The antibody covers a patch of strands and surrounding loops on a DUF397 domain-containing protein from Rhodococcus, a surface where exposed phenylalanines sit among many acidic side chains.

Target sequence: MNTNETTGTECAPWCTNEDARGRNDHTCTGDNSNCIELTAALDYLTLDDDGIESSFCFVTPVREADRRPRVSMTWEVGNHPEFRPRLTPEEARRIAAELVAAADVIEGRR

Starting antibody Fv: VH: EVQLVQSGAEVKKPGASVKVSCKASGYNSTNALYHWVRQAPGQGLEWIGGIFPNSGVPFYRRKFQGRVTMTADTSTSTVYMELSSLRSEDTAVYYCARLEMFDRERLYWGQGTLVTVSS VL: DVQVTQSPSSLSASVGDRVTITCRSSESIDKPWYKFYYSWYLHKPGKAPQLLIYEVSKRASGVPDRFSGSGSGTDFTLTISSLQPEDFATYYCQQGTNISWTFGQGTKVEIK

HC and LC mark the antibody's heavy and light chains, each numbered sequentially, and residues without a prefix belong to the target. All structures and binding effects here come from computation rather than from experiments. Each variant is built on and compared with the reference, the best design so far.

## LC W33F + LC F36Y

In the CDR-L1 loop, LC W33 lies against F83, R84 and P85, while LC F36 touches H80 and P81. The variant's predicted hold is neither firmer nor looser than that of the start, which remains the reference. Both new rings keep these contacts, probably explaining the tie, and LC Y36 adds a hydrogen bond to the N79 backbone.

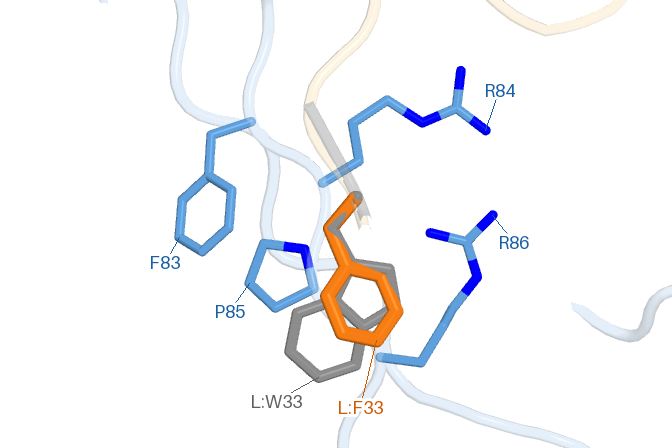
LC W33F beside F83 through R86, with the old side chain gray, the new one orange and target residues blue. Here and below, any dashes link polar atoms that lie close in one sampled model; the text counts only contacts that most of the models share.

## LC F36Y

This replacement alone adds a hydroxyl to the ring resting on H80 and P81. Binding is predicted to stay about the same, so the reference stands. The bond to N79 appears again, perhaps only repaying the cost of separating both partners from water.

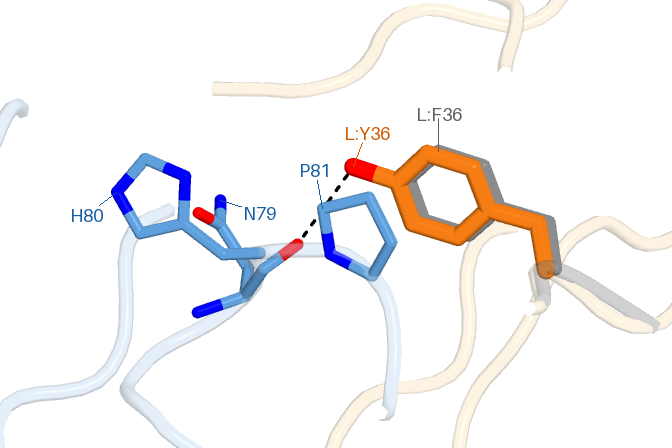
LC F36Y with N79, H80 and P81.

## HC V57K + LC T97L

HC V57 in CDR-H2 touches F56, and LC T97 in CDR-L3 meets P81 and E82. The modelled variant performs worse than the reference. Lysine keeps F56 and reaches C35 and E37, but leucine only grazes the target, and neighboring LC N98 loses its hydrogen bond to E82. Disturbed light-chain packing may be responsible, though neither replacement is tested alone.

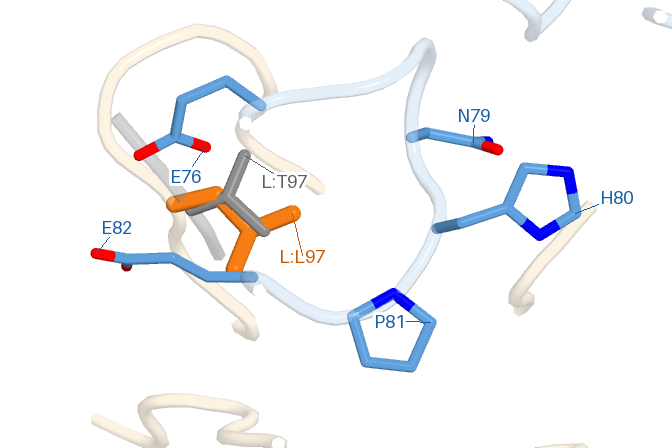
LC T97L among E76 and N79 through E82.

## LC Y37D

LC Y37 in CDR-L1 leans on E82 and hydrogen-bonds to it and R84. The computed hold matches the reference's, and tyrosine stays. Aspartate makes no lasting target contact, so the contacts do not explain the tie.

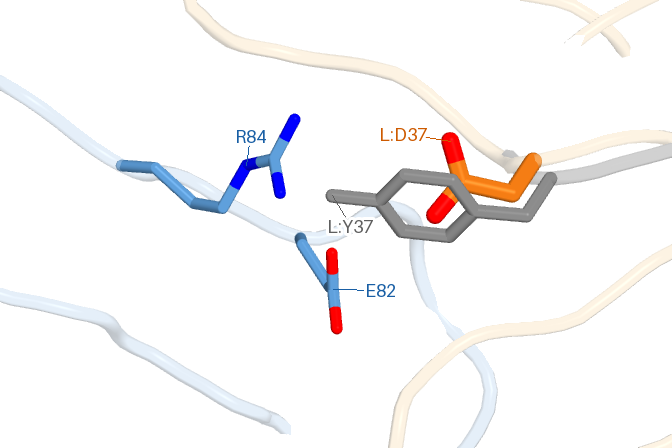
LC Y37D with E82 and R84.

## LC W33S

Serine replaces the tryptophan that spans F83 to P85 and pairs its backbone with that of R84. This is predicted to weaken binding. Only the F83 contact survives, suggesting that a ring helps seat the loop in this design.

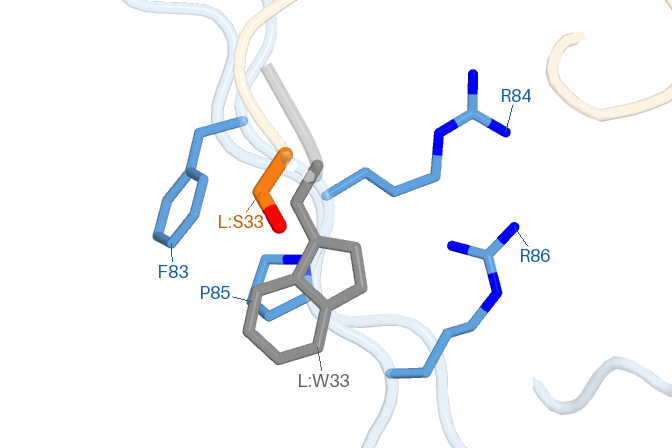
LC W33S beside F83 through R86.

## HC R106S + LC W33F

HC R106 in CDR-H3 has no stable target partner, while LC W33 covers F83 to P85. The modelled variant outperforms the reference and takes its place. Serine hydrogen-bonds to D19, and phenylalanine keeps the tryptophan's contacts while adding R86. Since LC W33F looks neutral in its earlier pairing, serine is the likelier contributor, but it is not isolated.

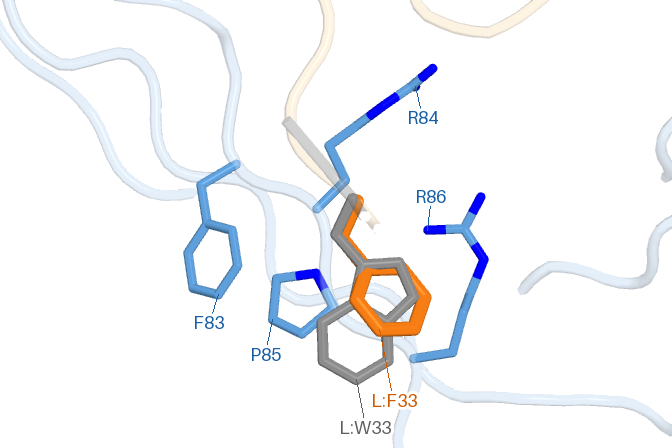
LC W33F alongside F83, R84, P85 and R86.

## LC T97A + LC N98K

LC T97 touches P81 and E82, and its CDR-L3 neighbor LC N98 hydrogen-bonds to E76 and E82. Judged against the reference, the predicted hold is looser. Lysine forms salt bridges with both glutamates, but alanine scarcely reaches the target, and HC Y27 and HC Y108 lose hydrogen bonds to D19. These losses may outweigh the charge pairing.

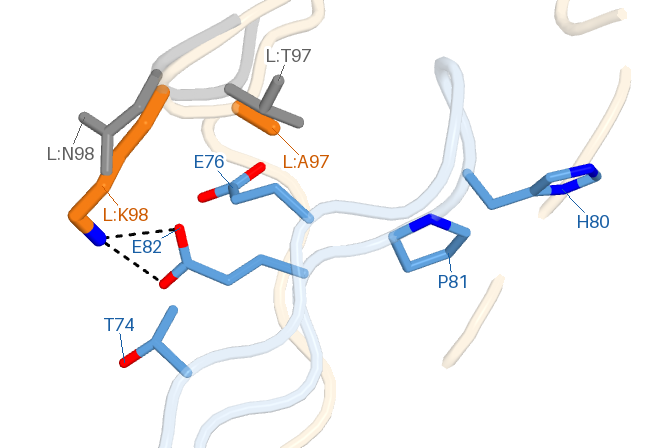
LC T97A + LC N98K near T74, E76, H80, P81 and E82.

## HC S55K + LC F33G

HC S55 in CDR-H2 just brushes C35, whereas LC F33 lies along F83 to R86. Predicted binding is essentially unchanged, and neither replacement is kept. Glycine gives up the ring's packing, while lysine meets S33 and N34 and hydrogen-bonds to the S33 backbone. That gain may offset the loss, or the ring may matter less in this background.

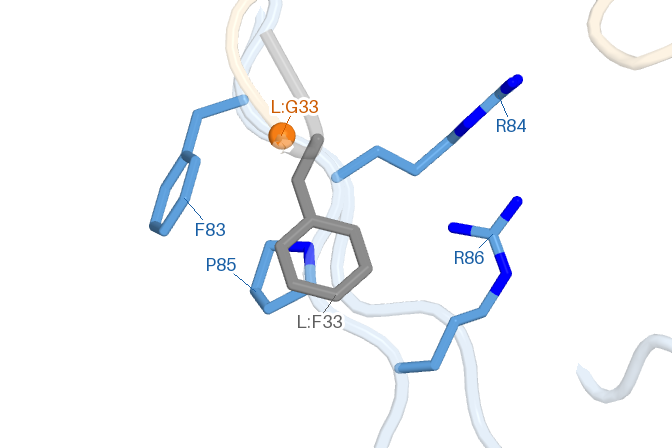
LC F33G beside F83 through R86.

## LC N98Y

Tyrosine replaces the asparagine that bonds to E76 and E82. The variant is predicted to fare worse than the reference. The ring rests on both glutamates, but only its backbone hydrogen-bonds, to E82. Farther off, HC Y27 loses contact with E18 and D19, and acidic HC E100 sits close to D19. The bulky ring may shift how the antibody sits.

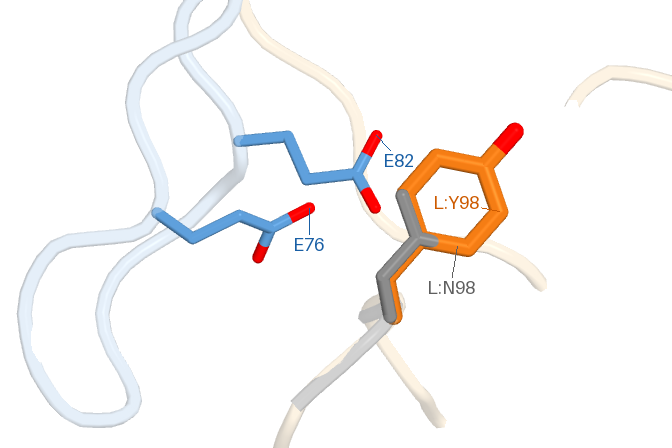
LC N98Y with E76 and E82.

## HC E100N

HC E100 in CDR-H3 carries a negative charge and makes no persistent target contact. With asparagine, the computed hold is firmer, and this becomes the reference. The neutral amide hydrogen-bonds to N17 and D19. HC R98 gains a salt bridge to D19 and HC R104 one to E82, although HC Y27 and HC S106 lose hydrogen bonds to D19. Exchanging a likely repulsion for a hydrogen-bond donor plausibly explains the gain.

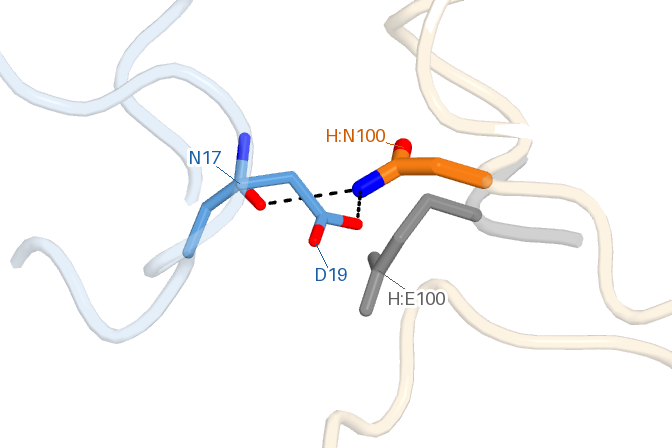
HC E100N with N17 and D19.

## LC F36S + LC S100D

LC F36 covers H80 and P81, and LC S100 in CDR-L3 touches N79. The pair is predicted to weaken binding greatly. The new serine hardly reaches P81, while aspartate sits against I52 and N79. Lost aromatic packing and a charge beside hydrophobic I52 could both contribute.

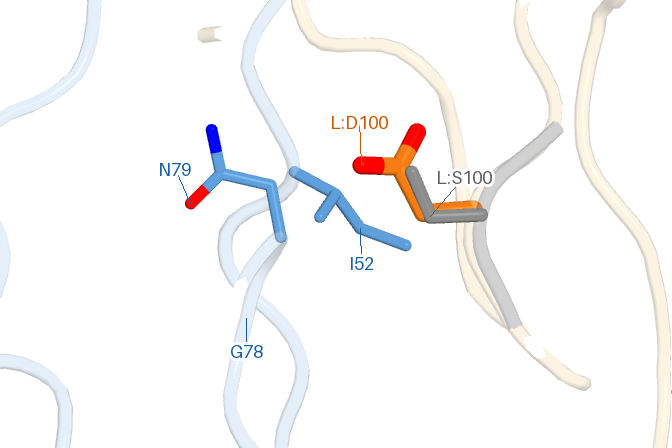
LC S100D near I52, G78 and N79.

## LC K35H

LC K35 in CDR-L1 makes a backbone-to-backbone hydrogen bond with E82. The modelled variant performs on par with the reference, so lysine stays. Histidine keeps the bond, presumably because it does not involve the side chain.

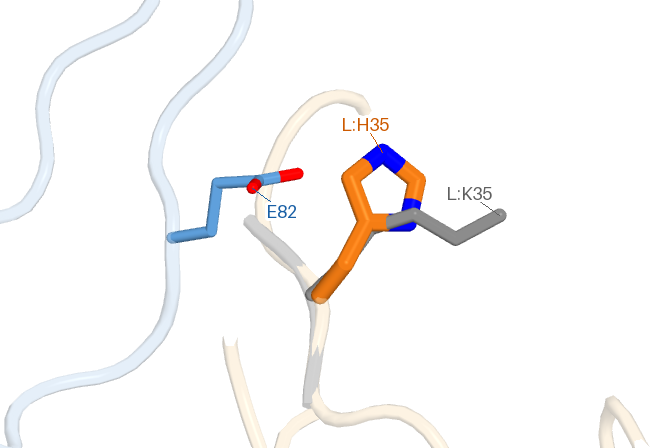
LC K35H with E82.

## HC V57A + LC N98L

HC V57 rests on F56, and LC N98 bonds to E76 and E82. The predicted hold is firmer than the reference's, and both replacements carry forward. Alanine still touches F56, while leucine lies against E76 and bonds to E82 through its backbone. Leucine may fit the glutamate's carbon stem without tyrosine's bulk, but their contacts are similar, and the gain could equally come from alanine.

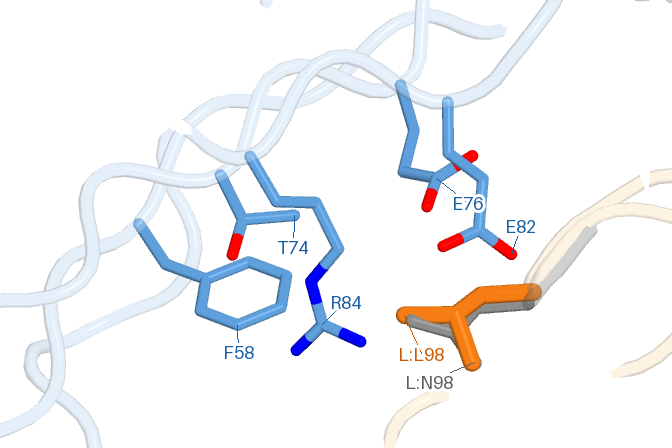
LC N98L among F58, T74, E76, E82 and R84.

## LC Y34F

LC Y34 in CDR-L1 contacts P81 and F83. Without its hydroxyl, binding is predicted to weaken, so tyrosine is retained. Phenylalanine keeps F83 but loses P81, and LC F33 loses R86. Contacts are also gained nearby, so a role for the hydroxyl in positioning the loop is tentative.

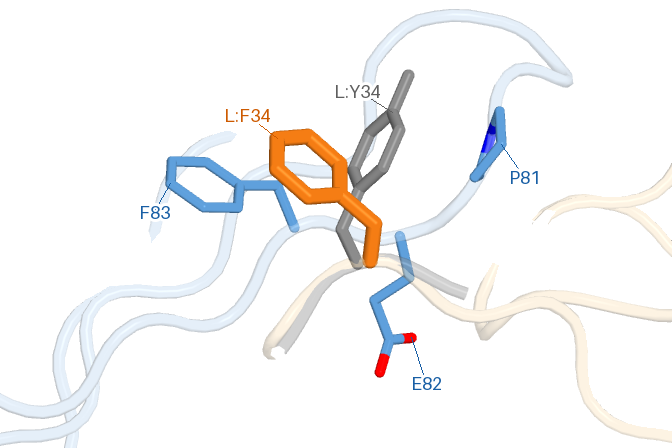
LC Y34F beside P81, E82 and F83.

## What the predictions favor

The best design overall carries HC V57A + HC E100N + HC R106S + LC W33F + LC N98L. It is predicted to bind far better than the start, with a confidently modelled interface.

Final sequence: VH: EVQLVQSGAEVKKPGASVKVSCKASGYNSTNALYHWVRQAPGQGLEWIGGIFPNSGAPFYRRKFQGRVTMTADTSTSTVYMELSSLRSEDTAVYYCARLNMFDRESLYWGQGTLVTVSS VL: DVQVTQSPSSLSASVGDRVTITCRSSESIDKPFYKFYYSWYLHKPGKAPQLLIYEVSKRASGVPDRFSGSGSGTDFTLTISSLQPEDFATYYCQQGTLISWTFGQGTKVEIK

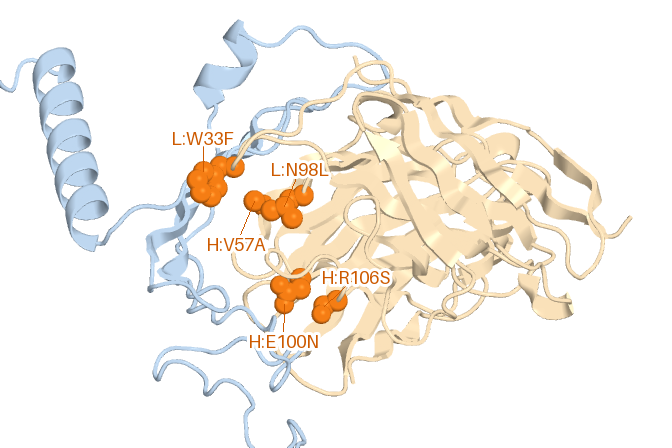
The whole final complex, with the target pale blue, the antibody pale orange and side chains that differ from the start as orange spheres.

The modelled interface rests on hydrophobic packing. HC F52, HC F59 and LC I99 gather around F56, HC M101 meets F58, and HC F102 covers T60, V62 and S72. Around them, HC R61 and HC R62 form salt bridges with D50 and E53, and HC D103 and HC E105 with R23.

Along H80 to R86, the predictions favor aromatic residues: phenylalanine or tryptophan at LC 33, tyrosine at LC 34, and phenylalanine or tyrosine at LC 36. Near D19 they favor neutral polar side chains, namely asparagine at HC 100 and probably serine at HC 106. Leucine at LC 98 is favored together with alanine at HC 57, with threonine kept at LC 97.

They argue against glutamate at HC 100, serine at LC 33, phenylalanine at LC 34, tyrosine at LC 98 and, most strongly, LC F36S + LC S100D. Even on this acidic surface, none of the variants that add a lysine improves predicted binding.